Side chains at the interface of a nanobody and a connector protein

The target was a head-tail connector protein from Clostridium, or possibly one domain of it. The site was a largely helical surface with an adjoining loop, and the binder was a nanobody of 113 residues.

Target sequence: MELGELKPKLNIDYDDDDVDLQFYMDAAQAYIDKSVGEGYKTDDKLIKISELALQKLVSDMYNNKSAYISAQVKKDNIISTIFSLLGNATELVEE

Starting nanobody sequence: DVQLQASGGGSVQAGGSLRLSCVASQNLNDAQVEGWYRQVPGSQRERVALIFLDVTDEAGSVEGRFTISRDNAKNSIYLQMNNLKPEDSAVYYCRALGSRSYWGQGTQVTVSS

Modelled complex:
């Protein structure tokens, strides 16, 4: 997902925070891939589902600027459900 | 106000190593993402490495050669740069992003062949 695709989904129509948003995107993508592996990237439907997790992580960091900790991420039911789906694809690829 | 102070730059021959340090003047308890960028004159800043939660990531151009790390007790992040190439010559900047966006002053790295 590119920044130009993400900004409309977050209702951002200005460029002032682009460097910050890109940094959040890079961080969120690395976190997804490290958490569930990259096996999901062979399935277009799972890639689109992973983009929902990316969008949510960036939105949470961008809108909740005072604090964001791993306990909040790990307790999030939407994130954990998506990670379970993505992780199953990685497990099947790594016989 | 929190200030980031980057250091450890210098001149080195290709194949050499440098370790950059970035010290925060106070705890960055509200930082969400920390990292290193670099900039060559005439180009945009390029992200080199980041730390987010318990995850680190290094850009593909430096993968296997550069490693980011954090020492919370010292309010510091580091960039270990091994097998340096002339293409790595740039001004290196650390940053922290959270409730506010913080950038350190740059430190020059020059790699000669």
């Amino acid at each position: 997902m590119e920044l130009g695709e993400l900004k409309p989904k977050l209702n951002i129509d200005y460029d002032d925070d682009d460097v910050d948003l890109q940094f959040y995107m890079d961080a969120a993508q690395a976190y997804i891939d490290k958490s569930v592996g990259e096996g999901y990237k062979t399935d277009d439907k799972l890639i689109k589902i992973s983009e929902l997790a990316l969008q949510k992580l960036v939105s949470d960091m961008y809108n909740n600027k005072s604090a964001y900790i791993s306990a909040q991420v790990k307790k999030d039911n939407i994130i954990s459900t998506i990670f379970s789906l993505l992780g199953n694809a990685t497990e099947l690829v790594e016989e | 106000d929190v200030q980031l102070q980057a250091s450890g730059g210098g001149s080195v021959q290709a194949g050499g190593s440098l370790r950059l340090s970035c010290v925060a003047s106070q705890n960055l308890n509200d930082a969400q993402v920390e990292g290193w960028y670099r900039q060559v004159p005439g180009s945009q800043r390029e992200r080199v490495a980041l730390i987010f939660l318990d995850v680190t990531d290094e850009a593909g151009s430096v993968e296997g050669r550069f490693t980011i790390s954090r020492d919370n007790a010292k309010n510091s992040i580091y960039l270990q740069m091994n097998n340096l190439k002339p293409e790595d010559s740039a001004v290196y900047y650390c940053r922290a992003l959270g409730s506010r966006s913080y950038w350190g002053q740059g430190t020059q790295v020059t790699v000669s062949s």

Residues are numbered sequentially along each chain, not by an antibody scheme. All structures and effects on binding were computed, not measured.

The nanobody began with its three binding loops, CDR1, CDR2 and CDR3, against the site, along with framework residues Tyr37 and Arg47. Each trial made substitutions in the binder and was compared with the baseline, the best design up to that point. Substitutions were carried forward only where stated.

Trial 1 changed Gly35 to Arg in CDR1, Phe52 to Leu and Asp57 to Glu in CDR2, and Ser99 to Gly in CDR3. On the target, Gly35 had grazed Phe23, Phe52 had lain against Ala27, Tyr31 and Met61, Asp57 had touched Ala30, and Ser99 had made a backbone hydrogen bond with Lys65. The set was predicted to impair binding severely. No reliable complex emerged, though losing an aromatic ring and crowding a glycine position were both plausible causes.

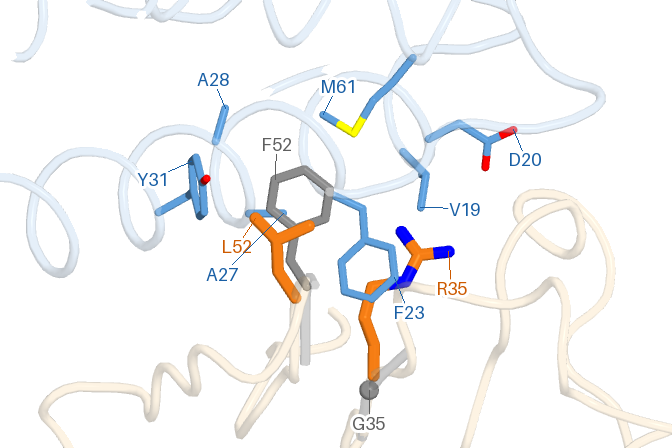
Phe52 to Leu and Gly35 to Arg, overlaid on the earlier pose near target Phe23, Tyr31 and Met61, with old side chains gray, new ones orange and target residues blue. Throughout, dashed lines are the polar contacts of just the one model drawn; only those that persist from model to model count as bonds in the text.

Trial 2 changed Phe52 to Tyr and Leu97 to Asp. Phe52 had met target Ala27, Tyr31 and Met61, while Leu97, in CDR3, had rested against target Asp20, Phe23 and Tyr24. The variant showed a large predicted loss in affinity. Its position on the target was uncertain. A carboxylate beside aromatic rings and another aspartate would likely be unfavorable, although the tyrosine may also have contributed.

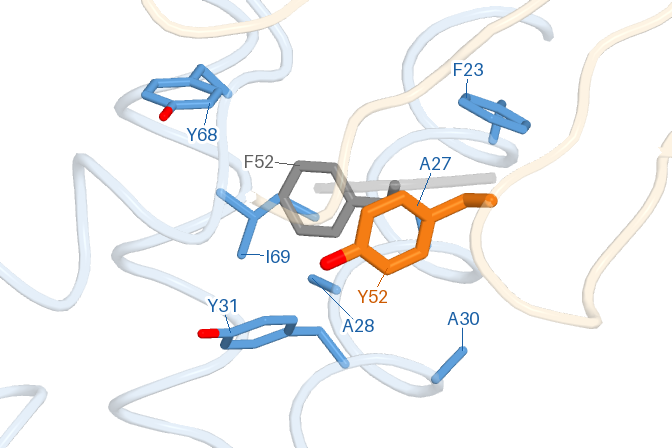
Phe52 to Tyr, with target Ala27, Tyr31 and Tyr68.

Trial 3 changed Asp30 to Gly in CDR1, Leu53 to Ile in CDR2, and Arg95 to Lys and Leu97 to Phe in CDR3. Asp30 had brushed target Lys65 and Ser66, and Leu53 had contacted target Tyr31, Ile69 and Ser70. Arg95 had formed a salt bridge with target Asp20 and, like Leu97, touched Phe23. The combination was likely very detrimental to binding, and no trustworthy arrangement was found. Swaps that preserve charge or hydrophobicity still alter shape, which may have mattered here.

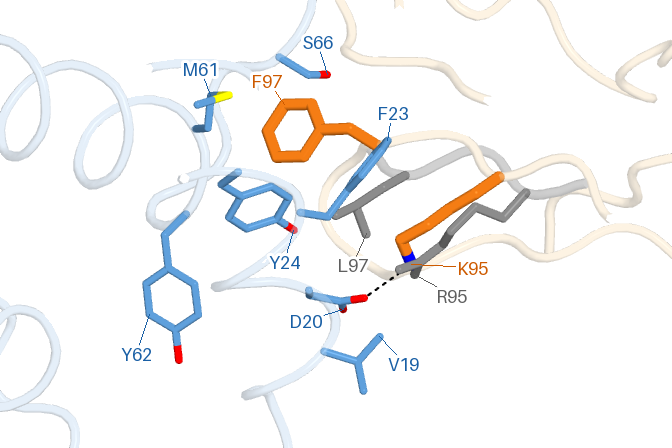
Leu97 to Phe and Arg95 to Lys, with target Asp20, Phe23 and Tyr24.

Trial 4 changed Gln32 to Gly, Phe52 to Asp, Leu53 to Met and Leu97 to Phe. Gln32, in CDR1, had hydrogen-bonded to target Tyr24 and touched Met61 and Tyr68; the others had covered the target's Tyr31 and Phe23 regions. Afterward, the target was expected to be bound far worse than by the baseline. The complex could not be modelled with confidence. Placing a charge at position 52, against largely nonpolar partners, was one likely liability.

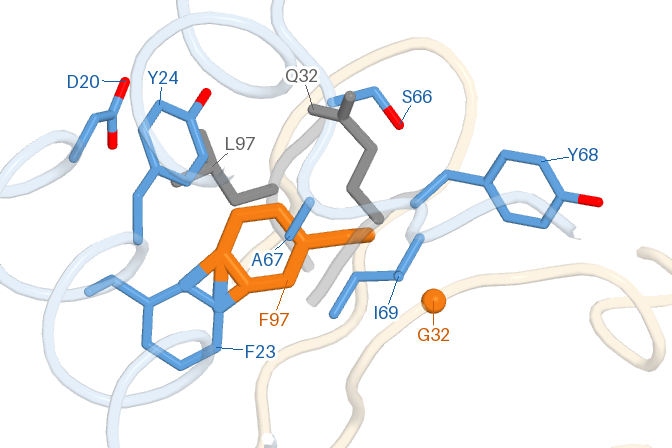
Leu97 to Phe and Gln32 to Gly, with target Phe23, Tyr24 and Tyr68.

Trial 5 changed Leu53, which had leaned on target Tyr31, Ile69 and Ser70, to Gln, and Gly98, which had skimmed target Tyr24 and Lys65, to Arg. The pair was predicted to weaken binding greatly and left no dependable pose. Glutamine may have spoiled a nonpolar contact, or arginine may have been too bulky and too close to the target's lysine.

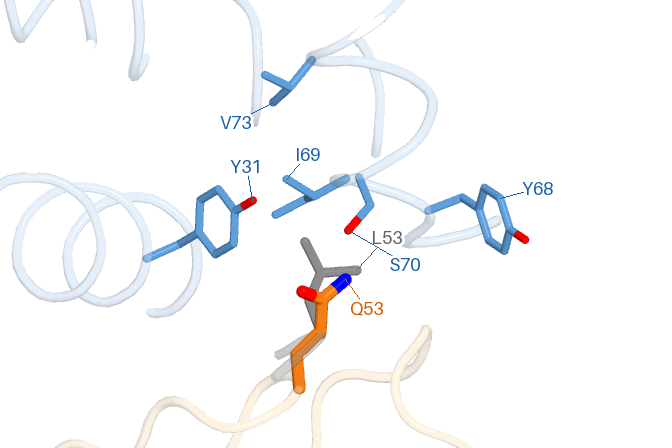
Leu53 to Gln, with target Tyr31, Ile69 and Ser70.

Trial 6 changed Ala31 to Gly, Phe52 to Trp, Ser99 to Asp and Arg100 to Gly. Ala31 and Arg100 had lacked steady contacts, Phe52 had met target Ala27, Tyr31 and Met61, and Ser99 had bonded to the backbone of target Lys65. Modelled against the target, the variant gained affinity, and it became the baseline.

Trp52 kept the old partners and also reached target Tyr68 and Val73. Asp99 hydrogen-bonded to target Ser66, Gly31 lightly touched the same loop, and Gly100 remained without a steady partner. Binder Gln32 lost its hold on target Tyr24 and Met61, but binder Asn29 and Asp30 gained hydrogen bonds to the backbones of target Ser66 and Ser70, respectively. The larger ring and a resettled CDR1 probably helped, though no substitution was tested alone.

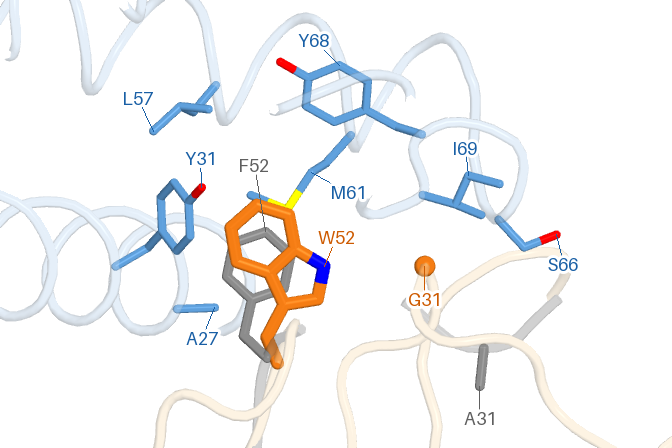
Phe52 to Trp and Ala31 to Gly, with target Tyr31, Met61, Ser66 and Tyr68.

Trial 7 changed Glu34 to Asp, Leu50 to Tyr, Leu53 to Ser and Leu97 to Met. On the target, Glu34 had grazed Phe23, Leu50 had lain over Phe23, Asp26 and Ala27, Leu53 had met Tyr31, Ser70 and Val73, and Leu97 had met Asp20, Phe23 and Tyr24. Relative to the baseline, the set was likely highly detrimental. No convincing complex formed, perhaps because the leucines had each fitted their part of the surface closely.

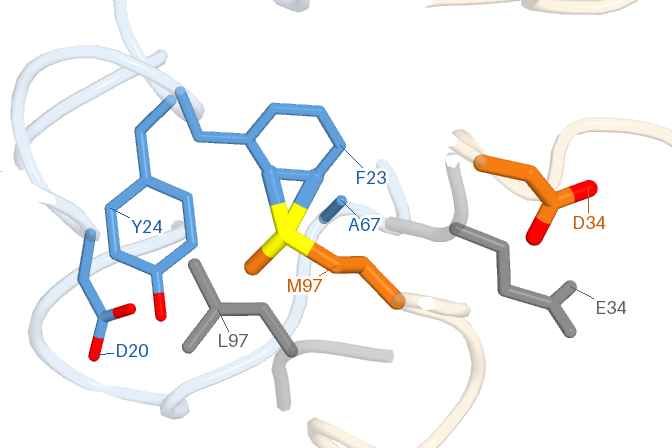
Leu97 to Met and Glu34 to Asp, with target Asp20, Phe23 and Tyr24.

Trial 8 changed Asp30 to Glu, Val33 to Ala, Glu34 to Pro and Gly98 to Asp. Asp30 had hydrogen-bonded to target Ser70, and Val33, in CDR1, had sat against target Phe23, Tyr24 and Ala27. Glu34 and Gly98 had made only glancing contacts. The resulting nanobody was predicted to bind much worse, and its placement was unresolved. Alanine may have left a gap, while proline, which restricts the backbone, may have distorted the loop.

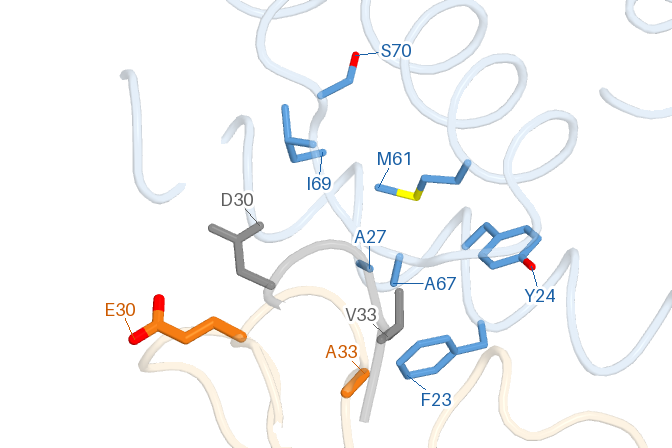
Val33 to Ala and Asp30 to Glu, with target Phe23, Tyr24, Ala27 and Ser70.

Trial 9 changed Val33 to Thr and Gly35 to Ser. Both had been near target Phe23, with Val33 also touching Tyr24 and Ala27. These substitutions were expected to impair binding sharply, and the model offered no secure pose. Threonine resembles valine in shape, so the cost may have come from adding polar hydroxyls beside an aromatic surface, or from lack of room at position 35.

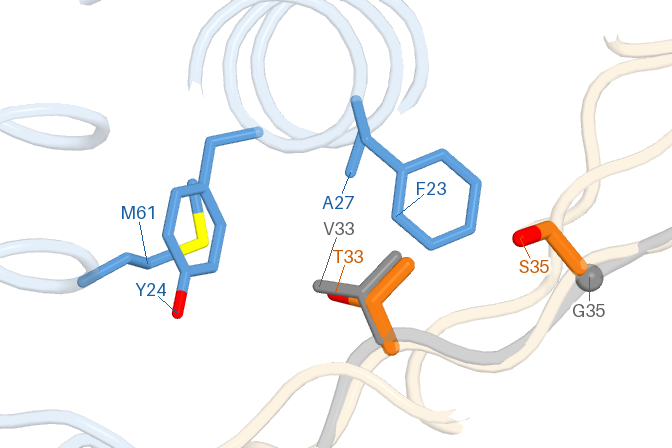
Val33 to Thr and Gly35 to Ser, overlaid on the earlier pose near target Phe23, Tyr24 and Ala27.

Trial 10 changed Val33 to Leu and Val55 to Ile. Val33 had adjoined target Phe23, Tyr24 and Ala27, and Val55, in CDR2, had adjoined target Ala30, Tyr31 and Lys34. The computed result was a large loss in affinity, with no well-defined complex. Both side chains stayed hydrophobic but grew by one carbon, suggesting that at least one position had little space to spare.

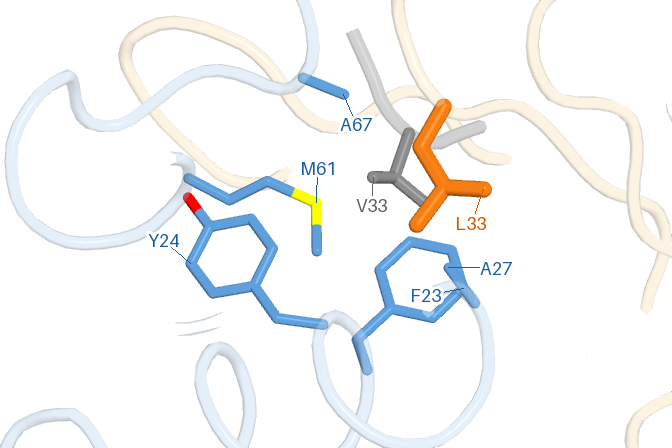
Val33 to Leu, with target Phe23, Tyr24 and Ala27.

Trial 11 changed Arg95 to His and Leu97 to Arg. Both had touched target Phe23, and Arg95 had paired with target Asp20. The pair was likely very harmful to binding and could not be docked reliably. Histidine, shorter and mostly neutral, would be a poor salt-bridge partner, and arginine would bring charge to a largely aromatic patch.

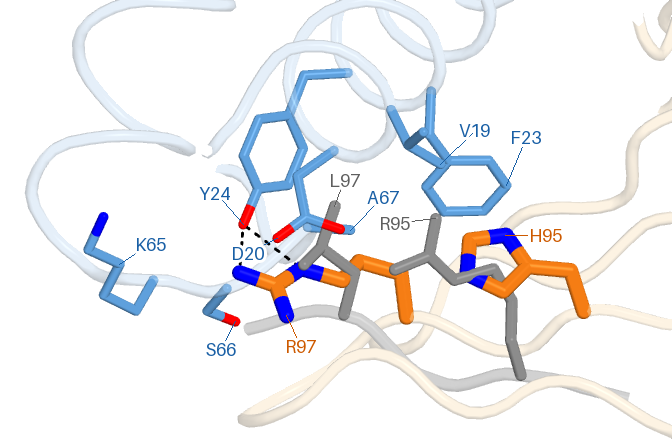
Leu97 to Arg and Arg95 to His, with target Asp20, Phe23 and Tyr24.

Trial 12 changed Val33 to Ala and Leu97 to Arg, both at positions that had contacted target Phe23 and Tyr24. Following these substitutions, the target was expected to be bound far less well. Ala33 retained only Phe23, and Arg97 only Tyr24. Binder Trp52 picked up target Leu57, but binder Asn29 and Ser101 lost hydrogen bonds to target Ser66 and Asp20, respectively. Thinner coverage of the aromatic pair probably loosened the surrounding interface.

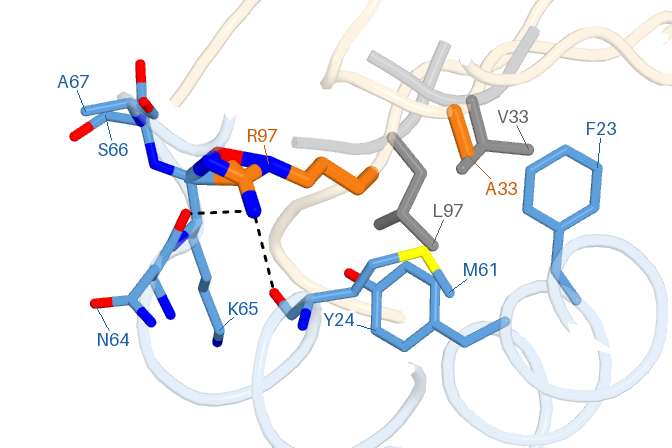
Leu97 to Arg and Val33 to Ala, with target Phe23 and Tyr24.

Trial 13 changed Gly31 to Leu and Trp52 to Ser. Gly31 had skirted target Ser66, Tyr68 and Ile69, and Trp52 had spanned target Ala27, Tyr31, Met61, Tyr68 and Val73. The pair was predicted to reduce binding drastically, and no credible pose remained. Serine could hardly fill the space of an indole ring, and leucine may have crowded the target loop.

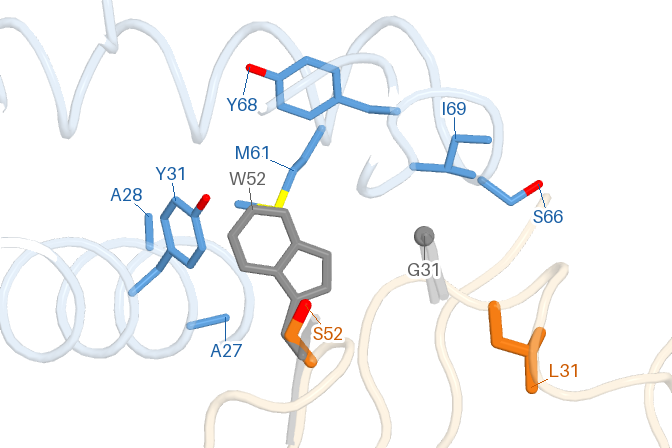
Trp52 to Ser and Gly31 to Leu, overlaid on the earlier pose near target Tyr31, Met61 and Tyr68.

Trial 14 changed Asn29 to Leu in CDR1 and Trp52 to Tyr. Asn29 had bonded to the backbone of target Ser66 and touched Ile69, while Trp52 had reached from target Ala27 to Tyr68 and Val73. The variant showed a predicted loss in affinity, though a more moderate one. Leu29 merely brushed Ser66, and Tyr52 kept target Ala27, Tyr31 and Met61 but missed Tyr68 and Val73. The missing hydrogen bond and the smaller ring were both reasonable explanations.

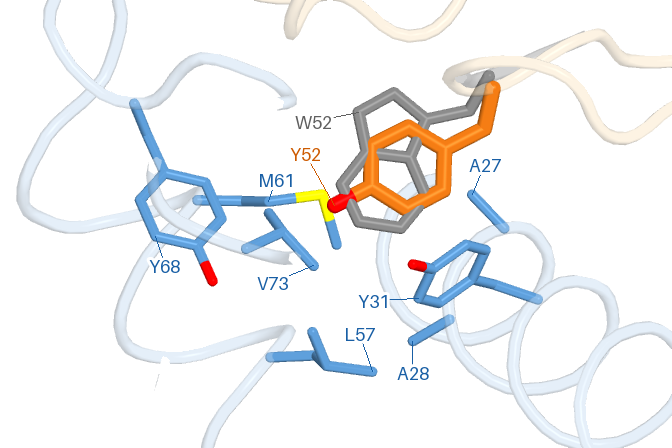
Trp52 to Tyr, with target Tyr31, Met61, Tyr68 and Val73.

Trial 15 changed Asp30 to Ser and Gly35 to Asp. Asp30 had hydrogen-bonded to both the side chain and backbone of target Ser70, and Gly35 had lain just within reach of target Phe23. The change was likely strongly detrimental, and the binding mode was uncertain. Serine may have been too short to preserve those bonds. Position 35 may also have had no room for a side chain, as the arginine and serine variants there had suggested.

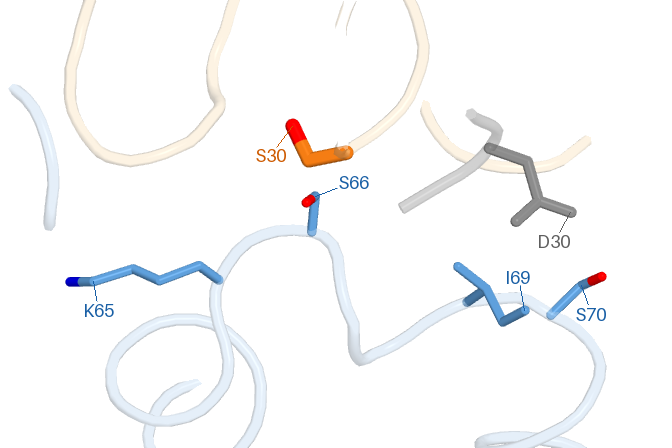
Asp30 to Ser, overlaid on the earlier pose near target Ile69 and Ser70.

Trial 16 changed Gly31, which had lightly touched the target loop around Tyr68, to Tyr, and Arg95, the partner of target Asp20 and Phe23, to Lys. The target was then predicted to be bound far worse. Lys95 kept both the salt bridge and the Phe23 contact. The new binder tyrosine found no steady partner, however, and binder Asn29 and Asp30 lost their bonds to the backbones of target Ser66 and Ser70. This pointed to bulk at position 31 displacing CDR1, without clearing the lysine of blame.

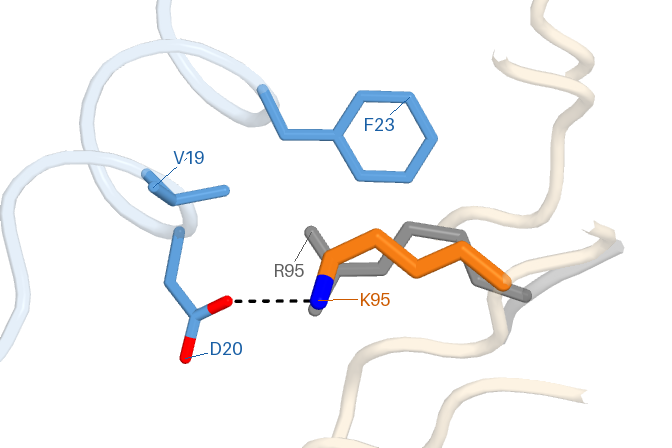
Arg95 to Lys, with target Val19, Asp20 and Phe23.

Trial 17 changed Glu34 to Gly and Gly98 to Ile. Glu34 had been marginally in contact with target Phe23, and Gly98 with target Tyr24, Lys65 and Ser66. The pair was predicted to impair binding greatly. Both new residues stayed peripheral, and nearby contacts shifted, with gains as well as a loss, so the contacts did not explain the result. Moving a glycine may have changed the conformations the loops preferred.

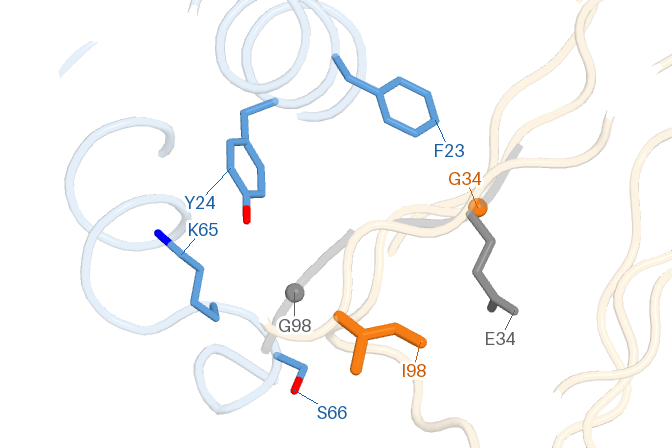
Gly98 to Ile and Glu34 to Gly, with target Phe23, Lys65 and Ser66.

Trial 18 changed Asp30 to Glu and Gln32 to Val. Asp30 had hydrogen-bonded to target Ser70, whereas Gln32 by then only grazed target Ser66. The variant showed a computed gain in affinity and became the baseline.

Glu30 kept the bonds to Ser70 and added contact with target Ile69, while Val32 stayed peripheral. Binder Leu53 regained Ile69, and binder Asp99 added a bond to the backbone of target Ser66, although Asn29 lost Ile69 and both Trp52 and Leu53 lost target Val73. The longer acid may have suited the loop better, but valine's share could not be separated. Glu30 had also appeared in trial 8, a reminder that a group's outcome need not describe each member.

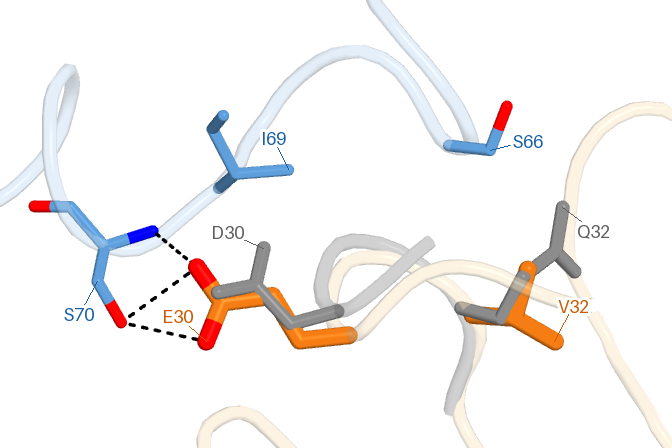
Asp30 to Glu and Gln32 to Val, with target Ser66, Ile69 and Ser70.

Trial 19 changed Leu50 to Phe and Val55 to Ala. Leu50 had covered target Phe23, Asp26 and Ala27, and Val55 had met target Ala30, Tyr31 and Lys34. Relative to the baseline, the pair was likely very detrimental. Phe50 extended to Ala30, which Ala55 no longer reached. Binder Tyr37 lost target Phe23, and binder Asp57 lost target Ala30. The ring may have pushed its neighbors away from the helix while alanine left a gap.

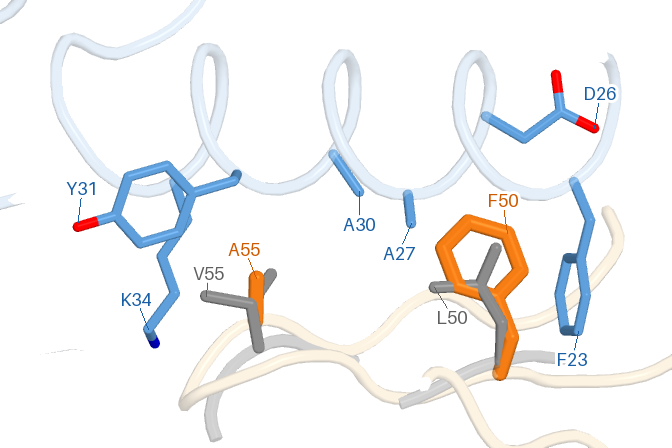
Leu50 to Phe and Val55 to Ala, with target Phe23, Ala27, Ala30 and Tyr31.

The best design was therefore that of trial 18, which carried Asp30 to Glu, Ala31 to Gly, Gln32 to Val, Phe52 to Trp, Ser99 to Asp and Arg100 to Gly. It was predicted to bind far better than the starting nanobody, through a confidently modelled interface.

Final nanobody sequence: DVQLQASGGGSVQAGGSLRLSCVASQNLNEGVVEGWYRQVPGSQRERVALIWLDVTDEAGSVEGRFTISRDNAKNSIYLQMNNLKPEDSAVYYCRALGDGSYWGQGTQVTVSS

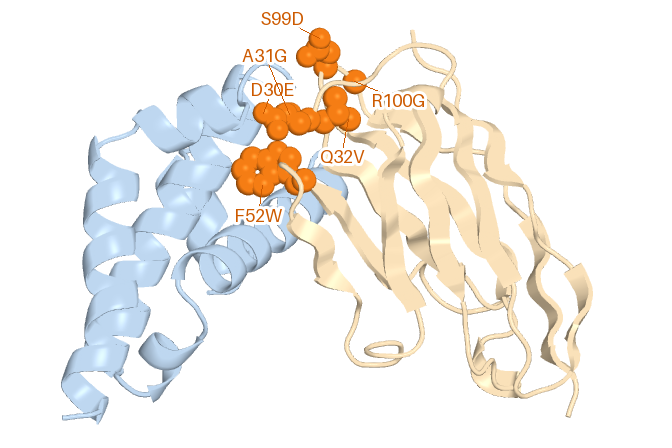
The final complex, with the target pale blue, the binder pale orange and side chains differing from the start as orange spheres.

The predictions favored closely fitted hydrophobic side chains along the target helix. Binder Val33, Tyr37, Leu50 and Leu97 surrounded target Phe23, while Leu53 and Val55 flanked target Tyr31. Position 52 did best with a large aromatic, tryptophan, reaching target Ala27, Tyr31, Met61 and Tyr68.

Around this core, the models favored complementary polar groups. Binder Arg47 and Arg95 paired with target Asp26 and Asp20, respectively, and binder Ser101 also bonded to Asp20. Binder Asn29 and Asp99 hydrogen-bonded to target Ser66, and binder Glu30 to target Ser70.

The predictions argued against side chains larger than glycine at binder positions 35 and 98, bulk at 31, smaller residues at 52, and changes of size or polarity at 33, 50, 53, 55 and 97. Because every trial combined substitutions, these preferences were inferences from groups of changes, not the isolated effects of single residues.